User: How can a nanobody grip a helical surface where oily side chains lie among charged and polar ones? My target is an Hpt domain-containing protein from Treponema parvum, possibly just one domain of it.

Target: MDLQILDVKQAMDMVDNDESLFTILLEGFLTDTQFDKDRLAELIKQKKFEEAASSVHRVKGAARQLCAQQLAAKGQELEDLLRRKSDEDAALKAKEFFDLYDKTRKIMSDELRRLK

Starting nanobody: QVKLEESGGGLVQAGRSLRLSCAASEHLESFFLVGWFRQAPGKERESVAVILVSPGRTSYADSVKGRFTISRDNAKKTLYLQMNSLKPEDTAVYYCAALSWDSPKPFSWGQGTQVTVSS

Folding the sequences together gives this model.
Amino acid sequence: MDLQILDVKQAMDMVDNDESLFTILLEGFLTDTQFDKDRLAELIKQKKFEEAASSVHRVKGAARQLCAQQLAAKGQELEDLLRRKSDEDAALKAKEFFDLYDKTRKIMSDELRRLK
Amino acid sequence: QVKLEESGGGLVQAGRSLRLSCAASEHLESFFLVGWFRQAPGKERESVAVILVSPGRTSYADSVKGRFTISRDNAKKTLYLQMNSLKPEDTAVYYCAALSWDSPKPFSWGQGTQVTVSS
């Protein structure tokens, strides 16, 4: 298993080892209330695919900036599916995304605790 | 390339106020995060005040809470830092920074503006 859910070394390199900035980005991701799994699931059920895609896009962008590359990749897959307005497998792909999101948040929370 | 230009630094007596401005070459709404950072001589750079652009939430370093206020004027593409009740320990080079959603680079930084607070 070569991929990490959160590549802390790469993330620190990208912020020029500014630990306080990395802390702020982690806090921002963990406390950002714009992503709500229940709301995303509801948007998909209601076939509001463009709104759902925009929510996923934002999480994907934040994940990329923090080098959470697995979450970013899964987010890209889900975003692409939603923007095609296909509801085949949308619920399943969203569940996979949610599970990875939860794992990613746990690792980010552990890292934030280590930095404080 | 995003360009950020700070202004408003200078020499000021303790207890007085100063307002920093940062002019951006792009709309502030396009960033993930904008903010002010500072680096005092012999110290690491630290965050001072940031805005997570959506939802617009602000965060401040403990050392400046209640004294500093970050704000923005989206029409002017300008970020502000109002610094009240300045202390000698606020002496630093202050940097404006922005993190873009689409950039592979983590941050764009200004050149910095010196703030010196004399007792």
């Amino acid at each position: 298993m070569d991929l990490q859910i959160l590549d802390v070394k790469q993330a620190m390199d990208m912020v020029d080892n500014d630990e306080s900035l990395f802390t702020i980005l982690l806090e921002g991701f963990l406390t950002d209330t714009q992503f709500d799994k229940d709301r995303l699931a509801e948007l998909i059920k209601q076939k509001k695919f463009e709104e759902a895609a925009s929510s996923v896009h934002r999480v994907k962008g934040a994940a990329r900036q923090l080098c959470a590359q697995q979450l970013a990749a899964k987010g890209q897959e889900l975003e692409d599916l939603l923007r095609r307005k296909s509801d085949e497998d949308a619920a399943l792909k969203a569940k996979e995304f949610f599970d990875l999101y939860d794992k990613t948040r746990k690792i980010m929370s552990d890292e934030l605790r280590r930095l404080k | 390339q995003v360009k950020l230009e700070e202004s408003g630094g200078g020499l000021v007596q303790a207890g007085r106020s100063l307002r920093l401005s940062c002019a951006a070459s792009e709309h502030l709404e396009s960033f993930f995060l904008v903010g002010w950072f500072r680096q005092a001589p012999g110290k690491e750079r630290e965050s001072v005040a940031v805005i997570l652009v959506s939802p617009g939430r602000t965060s401040y370093a403990d050392s400046v809470k209640g004294r500093f206020t970050i704000s923005r004027d989206n029409a002017k593409k300008t970020l502000y830092l109002q610094m009240n009740s300045l202390k000698p320990e606020d002496t630093a080079v202050y940097y404006c920074a922005a993190l873009s959603w689409d950039s592979p680079k983590p941050f764009s930084w200004g050149q910095g503006t010196q703030v010196t607070v004399s007792s």

Expert: It has to cover the oily parts while leaving polar groups either a partner or access to water. All structures and binding effects here come from computation rather than measurement. Numbering runs sequentially along each chain, not by an antibody scheme.

User: In the binder's CDR2 loop, Pro55 grazes target Asp32 and Gln34, and Arg57 hydrogen-bonds to target Thr31. Is binding worse or better with serine in place of Pro55 and isoleucine in place of Arg57?

Expert: Far better, by prediction, so this becomes the working design. Ser55 hydrogen-bonds to target Asp32 through backbone and side chain, while Ile57 only brushes target Ile24, Glu27 and Thr31. The pose shifts, and binder Ser47 gains hydrogen bonds to target Asp18. Serine offers donors that proline lacks, which may help, but neither replacement can be credited alone.

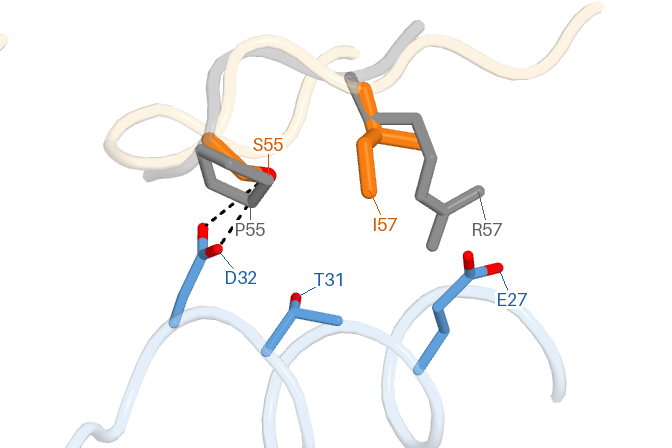
Serine in place of Pro55 and isoleucine in place of Arg57 (old gray, new orange) by target Glu27, Thr31 and Asp32 (blue), with the old binder laid onto the new pose. Here and below, any dashes link polar atoms that lie close in one sampled model; a bond that most other predictions lack is treated as absent in the text.

User: Does tyrosine in place of Ser55, the new partner of target Asp32, reduce affinity?

Expert: Yes, predicted affinity falls sharply. Tyrosine lies against target Gly28, Phe29 and Asp32 and still hydrogen-bonds to the aspartate, but the backbone bonds from binder positions 54 and 55 disappear. The ring probably displaces the loop.

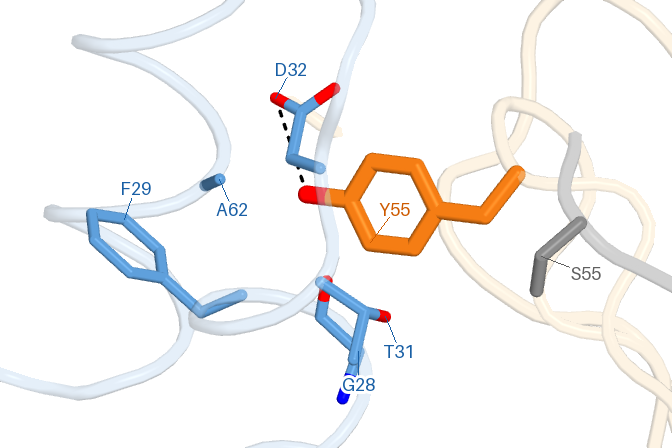
Tyrosine in place of Ser55, near target Gly28, Phe29 and Asp32.

User: Binder Phe107, in CDR3, rests on target Leu21. If I skip leucine in place of Phe107, would I miss a better binder?

Expert: No, predicted binding declines. Leucine hardly reaches Leu21, suggesting that this oily contact needs the larger side chain.

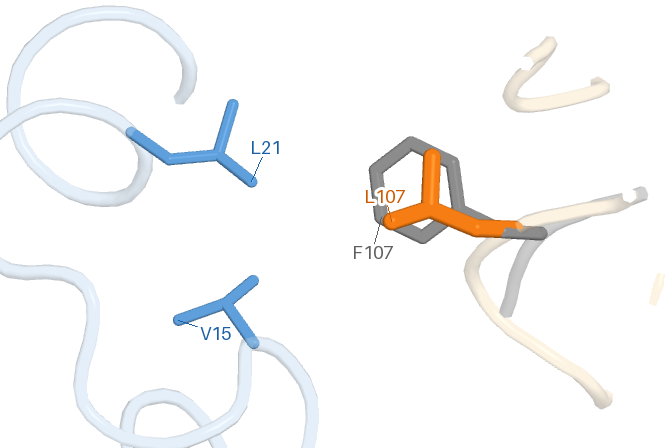
Leucine in place of Phe107, with target Val15 and Leu21.

User: In CDR2, Leu52 contacts target Ile24 and Gly28, and Ser54 makes a backbone hydrogen bond to target Asp32. Does lysine in place of each reduce affinity?

Expert: Yes, the pair is predicted to reduce it. In a shifted pose, Lys52 hydrogen-bonds to target Thr31 and Lys54 sits near target Arg58. Lost oily packing and repulsion between positive charges could both contribute.

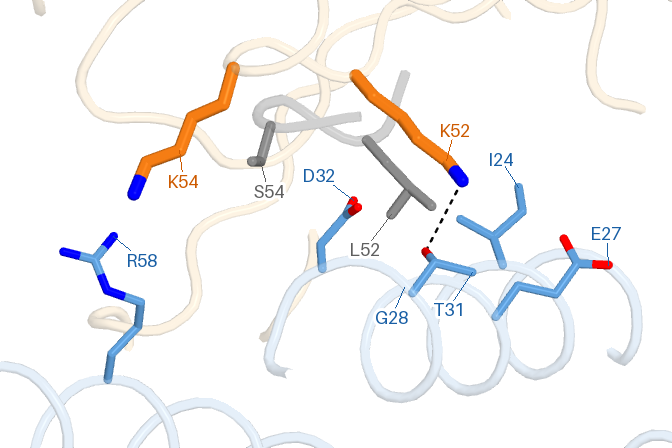
Lysines in place of Leu52 and Ser54, with target Ile24, Thr31, Asp32 and Arg58.

User: I'm planning just tyrosine in place of Leu52, over target Ile24 and Gly28. What happens to binding?

Expert: Modelled binding decreases. Tyrosine keeps both contacts and hydrogen-bonds to the Ile24 backbone, but binder Phe32 leaves target Leu25, and binder Ser47 loses target Asp18. Fitting the ring seems to cost contacts elsewhere.

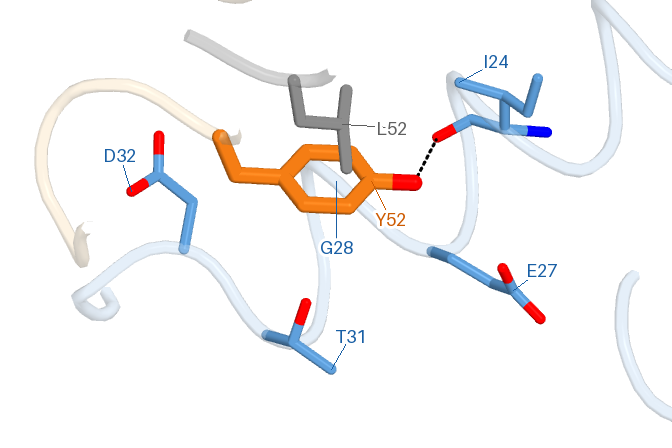
Tyrosine in place of Leu52, near target Ile24 and Gly28.

User: Is binding worse or better with glycine in place of Phe107, the binder's ring on target Leu21?

Expert: Worse, in the prediction. Glycine makes no lasting contact with the target. As with leucine, the likely cost is poorer coverage of Leu21.

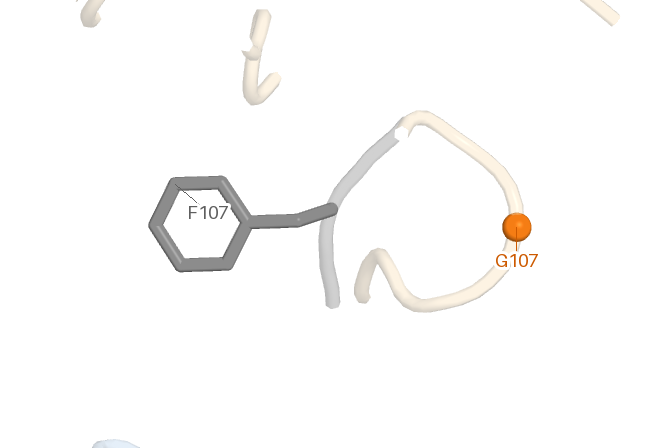
Glycine in place of Phe107, with the old binder laid onto the new pose and no target residue close enough to draw.

User: Val53 in CDR2 only skims target Asp32. Does glycine in place of Val53 reduce affinity?

Expert: No, computed affinity increases, and this variant becomes the working design. Gly53 also just skims Asp32. Elsewhere, binder Phe32 gains target Ala62 and binder Asp102 hydrogen-bonds to target His57, while binder Pro106 leaves target Met14. The local contacts don't explain the gain; glycine's flexibility may let the loops settle better.

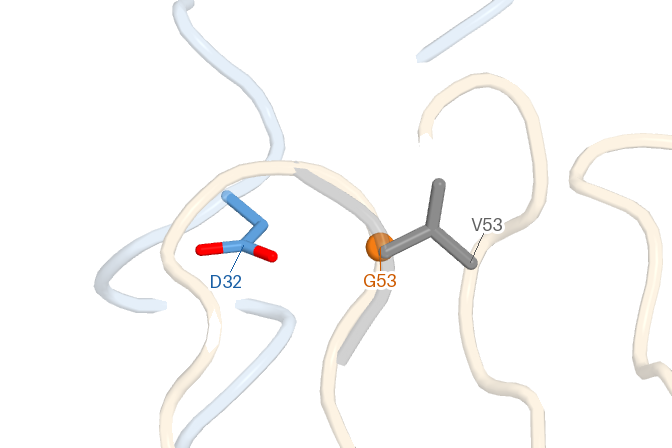
Glycine in place of Val53, beside target Asp32.

User: Ser59 in CDR2 sits against target Ile24. I'm tempted to drop leucine in place of Ser59 from the panel. Would I miss a better binder?

Expert: No, predicted binding declines steeply. Leucine only grazes target Ile24 and Glu27, binder Leu52 loses Ile24 as a partner, and binder Ser47 loses target Asp18. There may be room for only a small residue here.

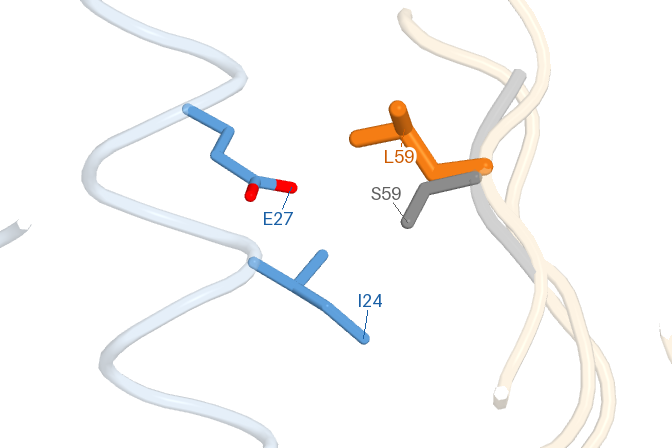
Leucine in place of Ser59 by target Ile24 and Glu27, with the old binder laid onto the new pose.

User: Binder Leu52 now touches target Ile24, Gly28 and Asp32, and Leu99 in CDR3 touches target Gln65. Does tyrosine in place of Leu52, with glutamine in place of Leu99, reduce affinity?

Expert: Yes, greatly, in the model. The pose shifts, and Tyr52 retains only Gly28. Gln99 hydrogen-bonds to Gln65 but also lies against oily target Leu25, possibly a poor setting for an amide. Tyrosine was already unfavorable in an earlier design, so glutamine's share is unclear.

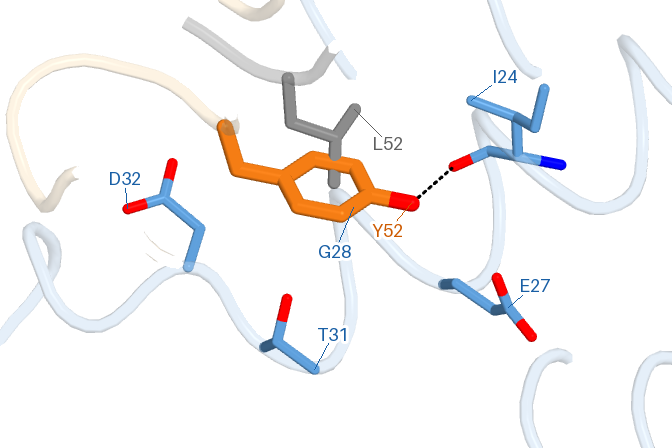
Tyrosine in place of Leu52, with target Ile24, Gly28 and Asp32.

User: I'm planning phenylalanine in place of that same Leu52, plus glycine in place of Ser55, which hydrogen-bonds to target Asp32. What happens?

Expert: Expected binding decreases greatly. The binder shifts, Phe52 holds only target Gly28, and Gly55 has no stable contact. Binder Ser54 also loses its backbone bond to Asp32, so both packing and polar anchoring probably suffer.

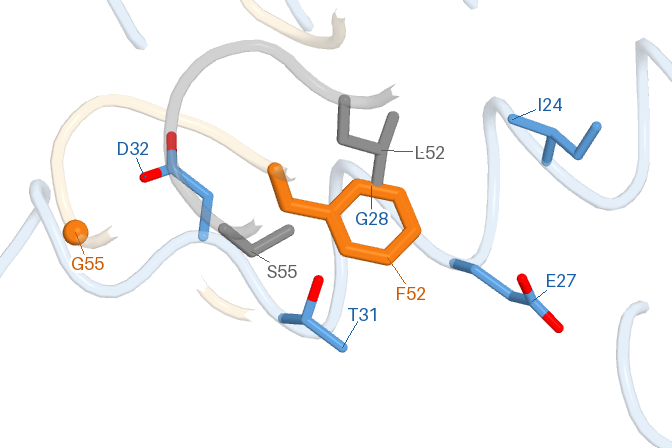
Phenylalanine in place of Leu52 and glycine in place of Ser55, with target Ile24, Gly28 and Asp32.

User: Asp102 in CDR3 leans on target His57 and hydrogen-bonds to it. Is binding worse or better with serine in place of Asp102?

Expert: Neither; it is predicted to be about the same, and the working design keeps aspartate. Serine touches His57 without the hydrogen bond, which suggests that bond adds little.

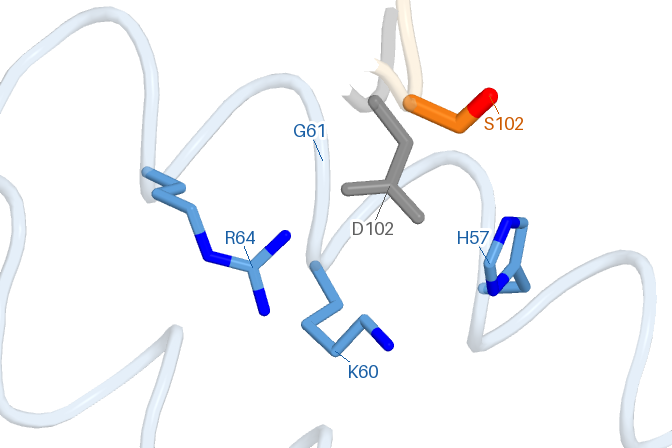
Serine in place of Asp102, near target His57, Lys60 and Arg64.

User: Binder Ser54 hydrogen-bonds to target Asp32 and Gln34, and binder Ile57 rests on target Glu27 and Thr31. Do asparagine in place of Ser54 and tryptophan in place of Ile57 reduce affinity?

Expert: Yes, predicted affinity drops sharply. Asn54 hydrogen-bonds to target Arg58 and still touches Asp32, but without the backbone bond. Trp57 finds no consistent partner. Either loss could be responsible.

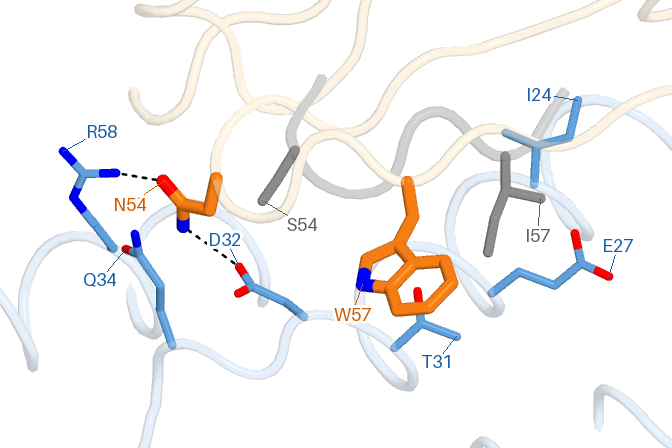
Asparagine in place of Ser54 and tryptophan in place of Ile57, with target Glu27, Thr31, Asp32 and Arg58.

User: Trp101 in CDR3 contacts target Asp32, Thr33, Arg58 and Ala62. If I skip tyrosine in place of Trp101, would I miss a better binder?

Expert: Yes, it is predicted to bind better, and it joins the working design. Tyrosine fits against target Thr33, Arg58, Gly61 and Ala62 and hydrogen-bonds to the arginine. Binder Leu33 gains target Leu21 and Leu25, and binder Leu99 also reaches the latter. The smaller ring may let these oily surfaces close together.

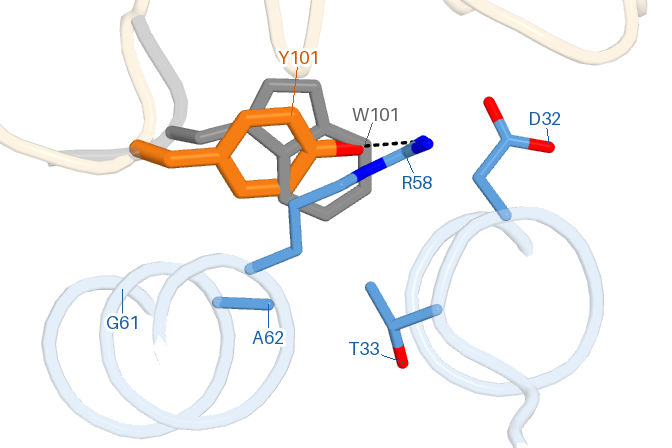
Tyrosine in place of Trp101, with target Thr33, Arg58, Gly61 and Ala62.

User: Binder Leu52 covers target Ile24 and Gly28, and binder Phe107 covers target Leu21. Does phenylalanine in place of Leu52, with leucine in place of Phe107, reduce affinity?

Expert: Yes, the computed loss is large. Phe52 spreads onto target Glu27 and Asp32 as well, but Leu107 scarcely meets Leu21, and binder Leu33 loses both target leucines. The oily interface appears to loosen.

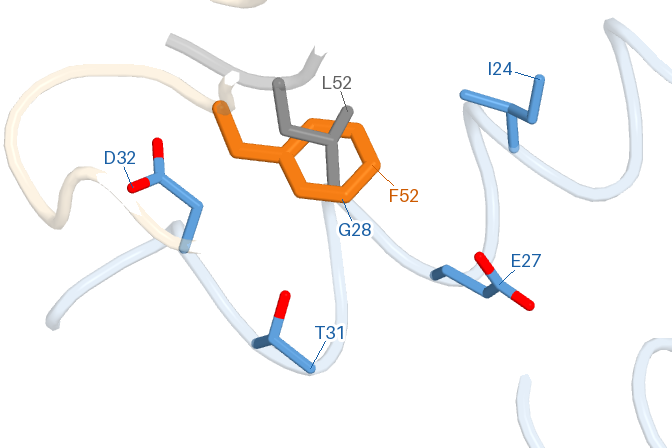
Phenylalanine in place of Leu52, with target Ile24, Glu27, Gly28 and Asp32.

User: Phe32 in CDR1 nestles among target Leu25, Gly28, Ala62 and Gln65. I'm planning glutamine in place of Phe32. What happens to binding?

Expert: Predicted binding decreases. Glutamine keeps only Ala62, and binder Leu33 and Leu99 lose their hold on target Leu25. A new hydrogen bond from binder Ser103 to target Arg64 apparently cannot make up for the missing nonpolar ring.

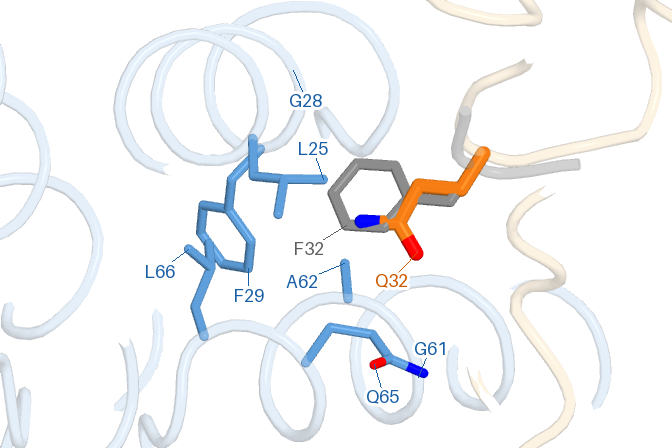
Glutamine in place of Phe32, with target Leu25, Gly28, Ala62 and Gln65.

User: Is binding worse or better with only phenylalanine in place of Leu52, over target Ile24 and Gly28?

Expert: Far worse, by prediction. The ring keeps those contacts and adds target Glu27 and Asp32, yet binder Phe32 loses target Leu25 and Gln65, and binder Leu33 loses target Leu21. As with tyrosine, bulk here seems to disturb neighboring packing.

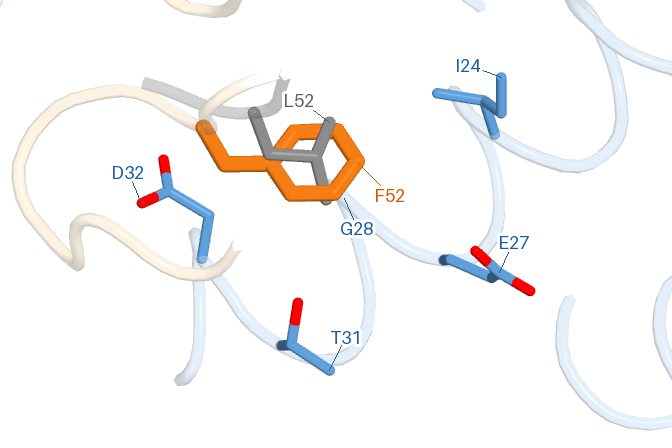
Phenylalanine in place of Leu52, beside target Ile24, Glu27, Gly28 and Asp32.

User: Which design comes out best overall?

Expert: The one carrying Gly53, Ser55, Ile57 and Tyr101. It is predicted to bind far better than the start, with a confidently modelled interface.

Final design: QVKLEESGGGLVQAGRSLRLSCAASEHLESFFLVGWFRQAPGKERESVAVILGSSGITSYADSVKGRFTISRDNAKKTLYLQMNSLKPEDTAVYYCAALSYDSPKPFSWGQGTQVTVSS

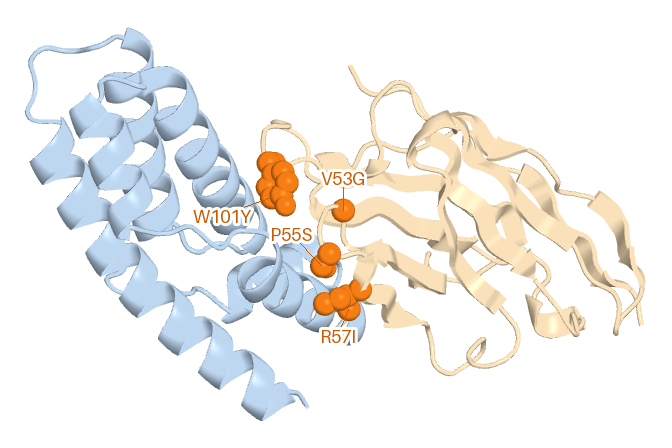
The whole final complex, with the target pale blue, the binder pale orange and side chains that differ from the start as orange spheres.

User: So what does this target want from a binder?

Expert: The predictions favor well-fitted nonpolar cover for target Leu21, Ile24, Leu25 and Gly28. On the binder, that means phenylalanine at 32 and 107 and leucine at 52, supported by Leu33, Phe37, Val50 and Leu99.

Around that patch, they favor small hydrogen-bonding residues: binder Ser54 and Ser55 for target Asp32, and framework Ser47 for target Asp18, though Ser47 itself is never varied. Glycine suits binder position 53, and tyrosine at 101 suits the surface around target Arg58. Binder position 102 accepts either aspartate or serine.

They argue against aromatic rings at binder position 52, tyrosine at 55, leucine at 59, glutamine at 32 and smaller side chains at 107. Positive charge near target Arg58 is also suspect, though it appears only in a double replacement. A side chain that gains contacts of its own can still lower predicted affinity when the rest of the interface loses its fit.